Designing a minibinder against ribosomal protein uL22

A phenylalanine on a β-strand, with a helix alongside and lysines and arginines nearby, is the most distinctive residue of this site. The target is uL22, a protein of the large ribosomal subunit, here from the Cyanobacteriota/Melainabacteria group.

Target sequence: MRSKAQFKWIRTSPLKVRRIMKLLRGKKVNEALVALKFMPHKTAVIIHKLIKSAAASAVKNYKMSEEALVIDELFADGAGMLKRHRPRARGRAFPIKKRLSHVTVFVSDKEDK

Starting binder, 78 residues: SAERAFFFRESLELLEIMAAQGEDGVAPFEFIFELETKNGMIYRNITNFEVEVKNGEPSIRVLSSKFKIMTKEEAEHQ

Predicted starting complex, target first:
């Protein structure tokens, strides 16, 4: 049984998310949440909440054991760029090159890895 | 339902975290939450938000909220 959470159009680069994700794959959810709390990165806070939300749903809605939850999959997809309609400075316009990401997490109560 | 209220609250909490970290401006966001059960059913919640941050103060407007229960095959077909 798997719980998925996905947050689309996040203003962070996929490479940054994937760098954090390499540290989390295959960990128990509780271990991953602790590791993320000690990362001083804005993206880590977002990933922490996403994983926590997926785990909370699995526990509350399907009575899965919180201590048995593992990170099954964690990935980021590039989402291009959406927000260039608000230039901050005329005549000095820098391209606001803010990459967007779709971030996805799956947690499961299976340990067959 | 209780599941819909749960998904909605989790979505709002995540948006508040992101708004506190964001720069001023207006942006849409989409939060998708799914649970795949042992019976092969998918519980899906999709919520679309518009977030405005002004002087670090977030303002959140819900654009749409959908909750569906479907089979795995149906979920893959959208």
């Amino acid at each position: 049984m798997r719980s998925k959470a996905q947050f689309k159009w996040i203003r962070t680069s996929p490479l940054k998310v994937r760098r954090i994700m390499k540290l989390l794959r295959g960990k128990k959810v509780n271990e991953a949440l602790v590791a993320l709390k000690f990362m001083p990165h804005k993206t880590a806070v977002i990933i922490h909440k996403l994983i926590k939300s997926a785990a909370a749903s699995a526990v509350k809605n399907y009575k899965m054991s919180e201590e048995a939850l593992v990170i099954d999959e964690l990935f980021a997809d590039g989402a291009g760029m959406l927000k260039r309609h608000r230039p901050r400075a005329r005549g000095r316009a820098f391209p606001i090159k803010k990459r967007l990401s779709h971030v996805t997490v799956f947690v499961s109560d299976k340990e067959d890895k | 339902s209780a599941e819909r209220a749960f998904f909605f609250r989790e979505s709002l909490e995540l948006l508040e975290i992101m708004a506190a970290q964001g720069e001023d401006g207006v942006a849409p966001f989409e939060f998708i939450f799914e649970l795949e059960t042992k019976n092969g059913m998918i519980y899906r919640n999709i919520t679309n938000f518009e977030v405005e941050v002004k002087n670090g103060e977030p303002s959140i407007r819900v654009l749409s909220s959908k909750f569906k229960i479907m089979t795995k095959e149906e979920a893959e077909h959208q």

The binder's first strand pairs with the target strand that carries this phenylalanine, F7, while its first helix lies against the target helix bearing K49 and S53. Every structure and outcome here is computed, and none has been measured. Each variant is made from the best design so far, called the parent, and is compared with it.

Variant 1. On the binder's first strand, E30 and E34 form backbone hydrogen bonds with target K8 and K4, respectively, and rest against those lysines. E34 also makes a salt bridge with K4. What happens with E30Y and E34Y together? Result: The pair is predicted to destabilize the complex greatly, and the parent stays. No reliable binding pose emerges. Replacing two acids with bulky rings may spoil the charge match with the lysines, though neither substitution can be blamed individually.

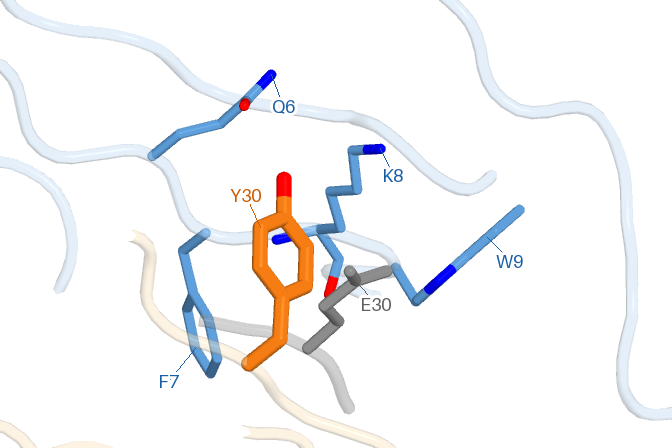
E30Y laid onto the parent's pose near target Q6, F7, K8 and W9, with the old side chain gray, the new one orange and target residues blue. Here and below, any dashes link polar atoms that lie close in one sampled model; some don't hold up in repeat predictions, and the text doesn't count them.

Variant 2. Binder F33, on the same strand, touches A5 on the target's strand and S53 and S57 on its helix. How does F33D fare? Result: It is computed to be highly unfavorable and is dropped. The binder can no longer be placed with confidence. Aspartate probably leaves the ring's space unfilled and puts a charge where shedding water is costly.

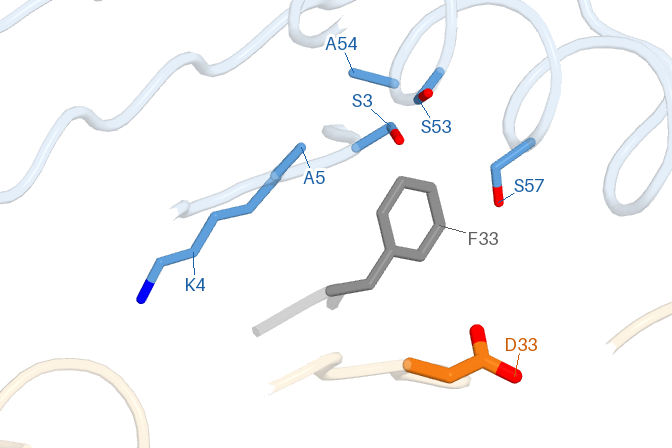
F33D laid onto the parent's pose, with target A5, S53, A54 and S57.

Variant 3. Near the end of that strand, binder T37 only grazes target M1. What does T37D do? Result: The modelled interface deteriorates, so threonine stays. The variant's pose is uncertain, and so faint a contact does not explain why. One possibility is that aspartate suits a strand less well than β-branched threonine does.

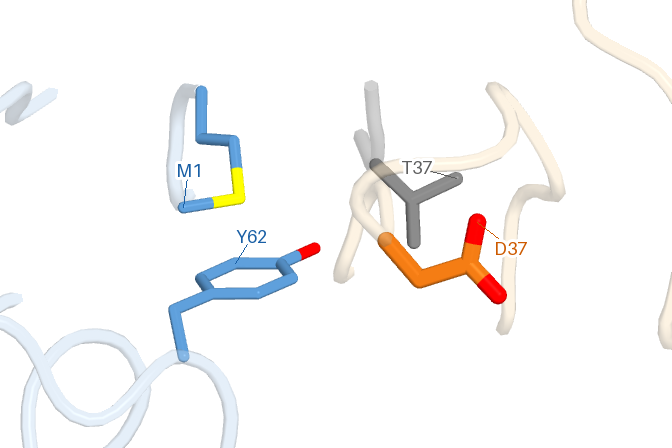
T37D beside target M1 and Y62.

Variant 4. L15, in the binder's first helix, lies against target F7, while G22, in the following loop, has no stable contact with the target. What comes of combining L15V and G22M? Result: The modelled interface improves greatly, and this variant becomes the parent. V15 makes no consistent contact, and M22 just brushes target R11. Elsewhere, binder Q21 gains contact with target I46 and binder L35 with target N61, while binder E23 stops packing against target K98. The binder may be settling a little differently, but the effects of the two substitutions cannot be separated.

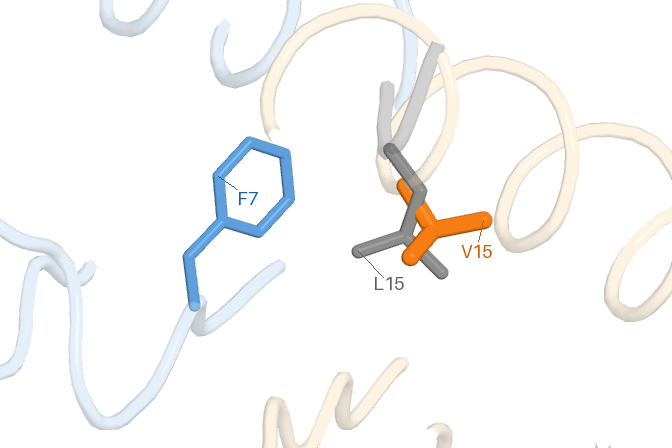
L15V beside target F7.

Variant 5. From the binder's helix, M18 reaches target I10 and I46. What follows from M18N? Result: A large destabilization of the complex is predicted, and methionine is retained. There is no dependable pose. A long, flexible, nonpolar side chain fits well against isoleucines, and asparagine is probably too short and polar to replace it.

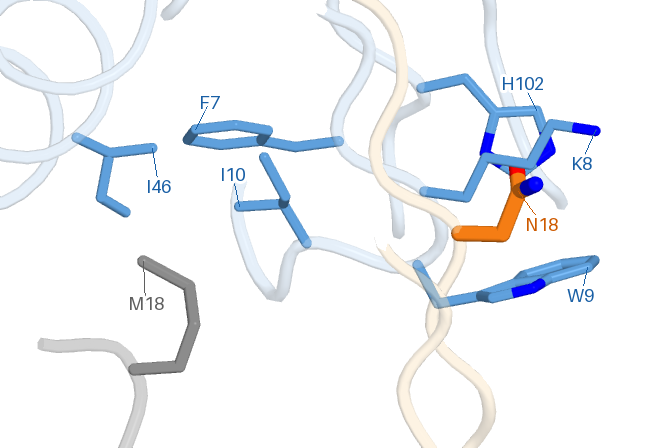
M18N laid onto the parent's pose, with target F7, W9, I10 and I46.

Variant 6. Early in the binder's first strand, V26 hydrogen-bonds through its backbone to target R11. How does the complex respond to V26Y? Result: The substitution is computed to be unfavorable and is not kept. Y26 preserves the hydrogen bond, so the contacts leave the decline unexplained. The larger ring may simply be harder to accommodate.

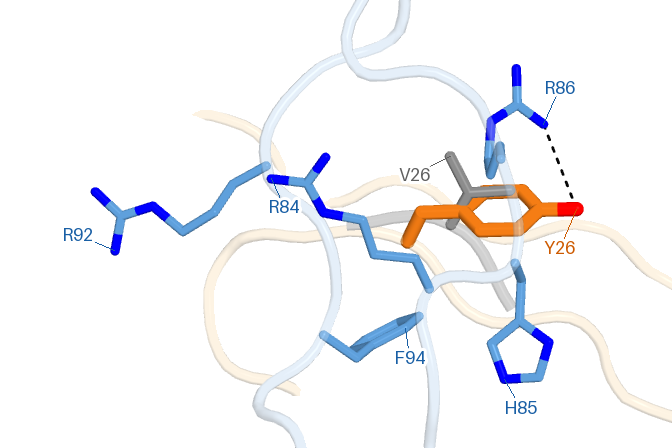
V26Y with target R84, H85, R86, R92 and F94.

Variant 7. Binder L14, in the helix, sits against target F7 and K49. What is the effect of L14E, which places an acid beside both ring and lysine? Result: It is predicted to destabilize the complex severely, and the parent stands. No trustworthy pose is found. Losing nonpolar packing and partly burying a charge probably cost more than any attraction to K49 repays.

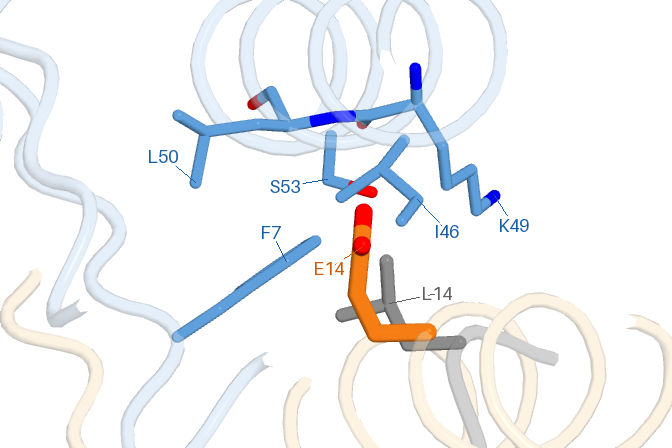
L14E laid onto the parent's pose, with target F7, I46, K49, L50 and S53.

Variant 8. At the start of the binder's helix, E3 makes only glancing contact with target N61. What does E3L bring? Result: This change is predicted to stabilize the complex and joins the parent. L3 now packs against N61. Leucine plausibly covers more of the target at this edge of the interface, since even a polar residue offers surface to pack against.

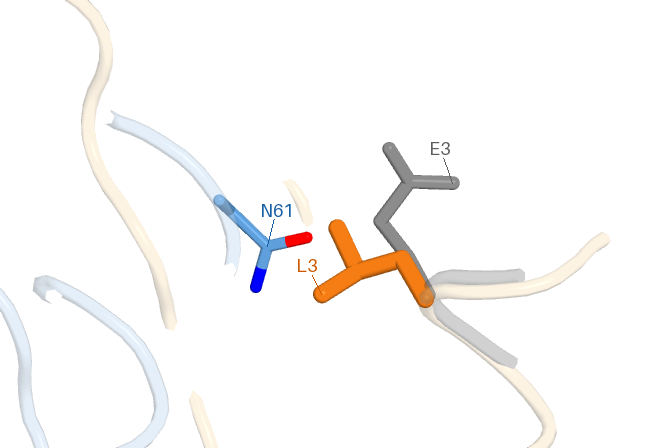
E3L beside target N61.

Variant 9. Binder E34 pairs its backbone with target K4 and lies along that lysine. What happens with E34W alone? Result: The modelled interface deteriorates sharply, so glutamate remains. The binder has no well-defined pose. Both variants with an aromatic residue here fare badly, which suggests that a large ring, or the loss of negative charge beside K4, is poorly tolerated.

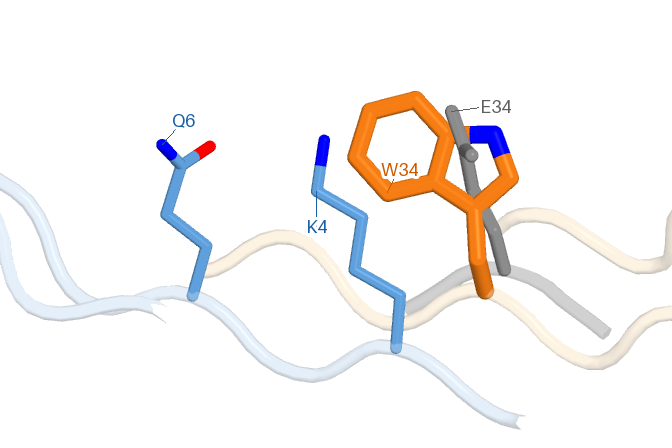
E34W with target K4 and Q6.

Variant 10. Next along the strand, binder L35 contacts target S3, N61 and Y62. Does moving the side chain's branch point, with L35I, matter? Result: The modelled interface is about as good as before, and leucine stays. I35 keeps S3 but exchanges N61 and Y62 for target M1 and A58. The two sets of contacts appear to be of similar worth.

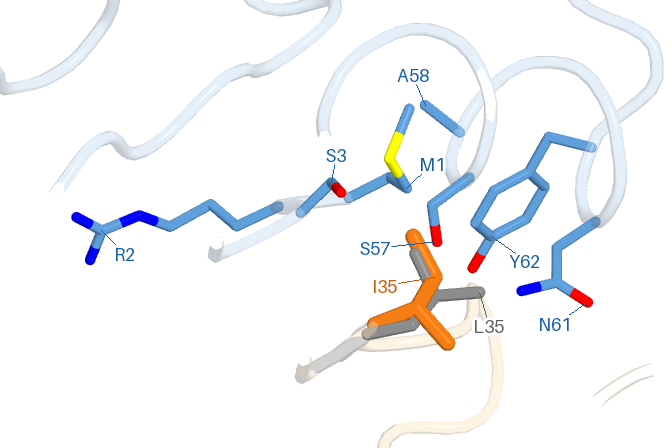
L35I among target M1, S3, A58, N61 and Y62.

Variant 11. I17 in the binder's helix leans on target K49, and F33 in its strand touches target A5 and S53. How do I17D and F33T fare together? Result: The combination is computed to be strongly unfavorable and is discarded. D17 forms a salt bridge with K49, but binder E10 and E13 lose theirs, and binder Q21 loses its hydrogen bond to target K42. T33 merely skims target K4, although binder V15 and F31 gain some packing. Losing the ring is a plausible cause, given F33D, but competition among acids for one lysine may also contribute.

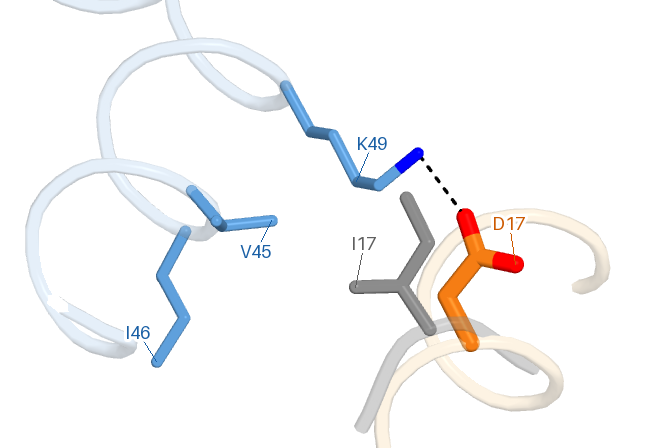
I17D with target V45, I46 and K49.

Variant 12. In the middle of the pairing strand, binder F31 rests against target F7. What does the smaller side chain of F31V do? Result: The substitution is computed to be favorable, giving a new parent. V31 still touches F7, binder V15 now reaches it too, and binder F29 gains target I10. Valine suits strands, and its smaller size may let its neighbours settle closer to the target.

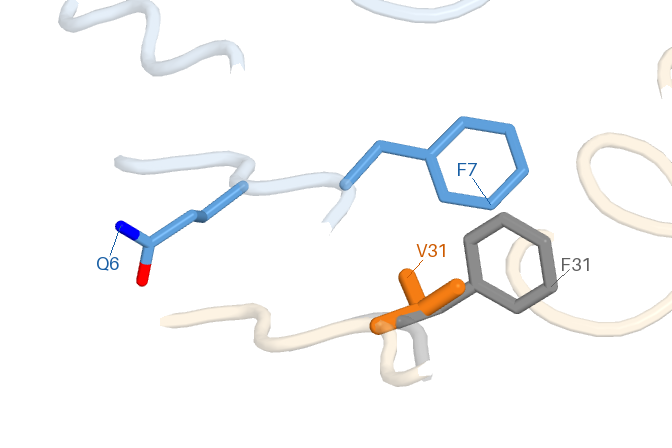
F31V with target Q6 and F7.

Variant 13. Binder K38, in the loop after the strand, has no lasting contact with the target. What happens when K38D reverses its charge? Result: The complex is predicted to be much less stable, and lysine is kept. No convincing pose is obtained, and the contacts offer no explanation. An effect on the loop's shape or on longer-range electrostatics is possible.

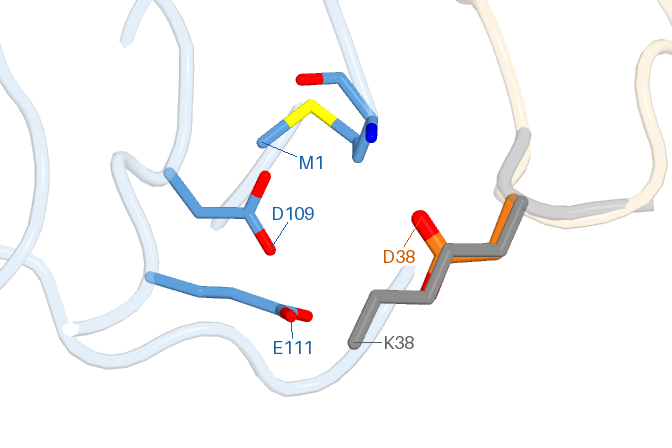
K38D laid onto the parent's pose, with target M1, D109 and E111.

Variant 14. At the end of the binder's helix, Q21 hydrogen-bonds to the backbone of target K42 and packs against K42 and I46. How does Q21V compare? Result: Predicted stability is essentially unchanged, and the parent is retained. V21 still contacts K42 but gives up both the hydrogen bond and I46. These interactions probably add little net stability.

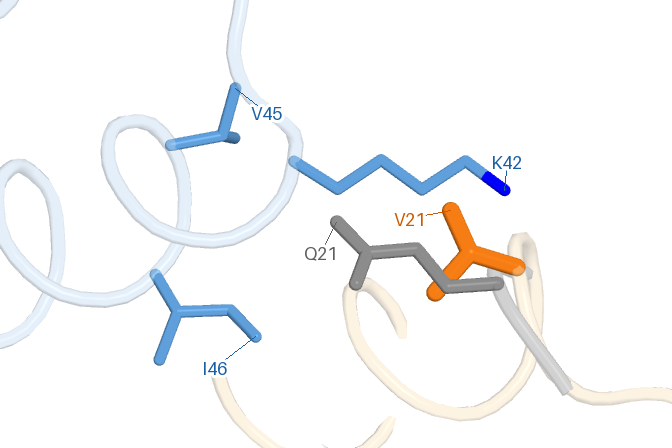
Q21V with target K42, V45 and I46.

Variant 15. F6 in the binder's helix covers target A56, S57 and K60, while Y43 in its second strand lightly touches target Y62. What do F6Q and Y43L do together? Result: They are computed to be roughly neutral and are not carried forward. Binder Q6 keeps the K60 contact and hydrogen-bonds to target N61 and the backbone of A56, while L43 still only grazes Y62. Binder E34 gains a salt bridge with target K4 and binder L35 meets target S57, but binder T37 loses Y62. New polar contacts may offset the lost ring, though the substitutions could also mask each other.

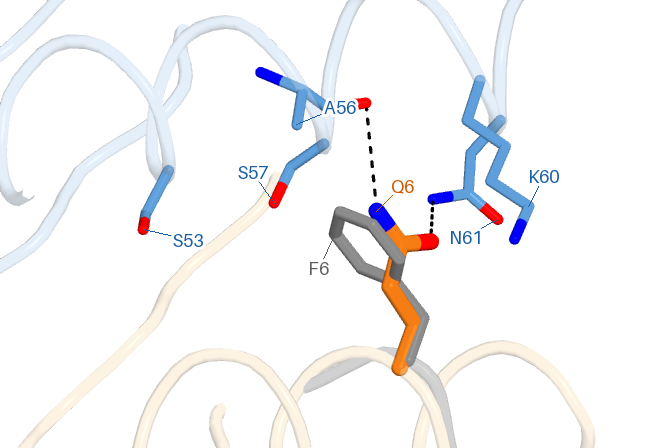
F6Q with target S53, A56, S57, K60 and N61.

Variant 16. Binder E30 engages target K8 through a backbone hydrogen bond, packing and a salt bridge. What follows from E30L? Result: The modelled interface holds about level, and the parent stays. L30 keeps the backbone bond and the packing without the salt bridge, and binder K38 picks up target M1. The charge here seems dispensable, which hints that the trouble in variant 1 lies with position 34 or with tyrosine's bulk.

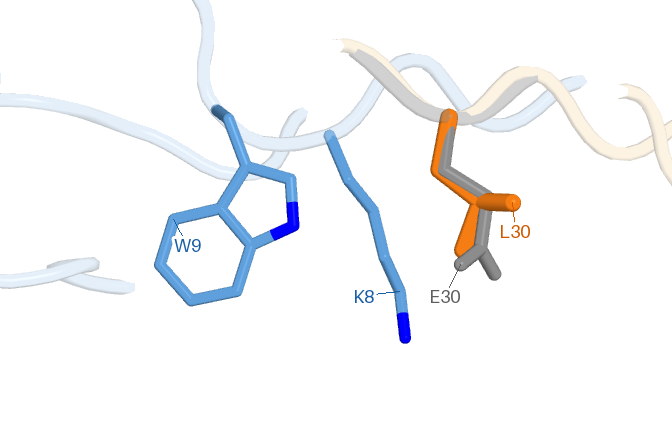
E30L with target K8 and W9.

Variant 17. Binder Q21 still hydrogen-bonds to the backbone of target K42 and touches K42 and I46. What does shortening it with Q21S do? Result: Little change in stability is predicted, so glutamine remains. S21 scarcely reaches K42. Together with Q21V, this suggests that the interface depends little on this side chain.

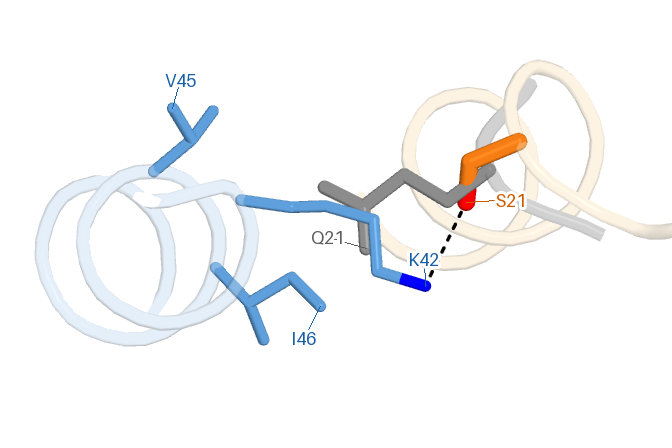
Q21S with target K42, V45 and I46.

The best design overall is variant 12, which carries E3L, L15V, G22M and F31V. Its interface is modelled with confidence and is computed to be far more favorable than that of the start.

Final sequence: SALRAFFFRESLELVEIMAAQMEDGVAPFEVIFELETKNGMIYRNITNFEVEVKNGEPSIRVLSSKFKIMTKEEAEHQ

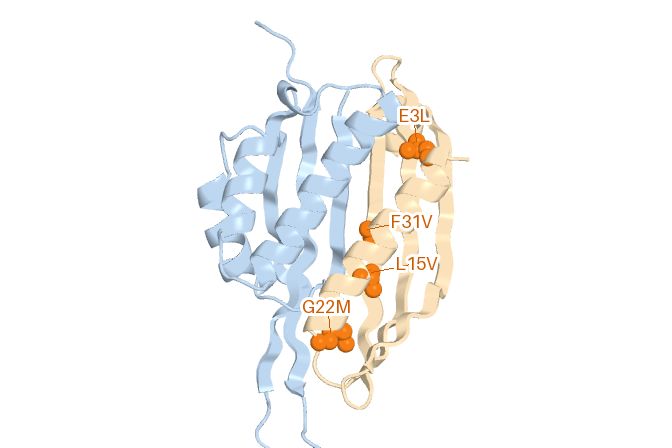
The whole final complex, with the target pale blue, the binder pale orange and the side chains that differ from the start as orange spheres.

What, then, does this target want from a binder? The predictions favor a strand whose backbone at positions 30, 32, 34 and 36 pairs with target K8, Q6, K4 and R2, supported by nonpolar packing. Binder L14 lies against target F7, K49 and L50, the long M18 reaches target I10 and I46, and the ring of F33 covers target A5 and S53. A polar replacement at any of these three is computed to be very costly. Around target F7, the predictions prefer valine to phenylalanine at binder position 31, and they favor V15 and M22 as a pair. At the edge, they favor leucine at position 3 against target N61.

The favored design also keeps the acids E10 and E13 beside target K49, and E34 beside target K4. Binder positions 21, 30 and 35 tolerate the single substitutions tried, as 6 and 43 tolerate their joint change. The predictions argue against polar residues in the nonpolar core, large aromatics at 26 or 34, and aspartate at 37 or 38. Although this site is rich in positive charge, every variant that introduces an acid is computed to be unfavorable, so the modelled interface gives no reason to trade nonpolar packing for more negative charge.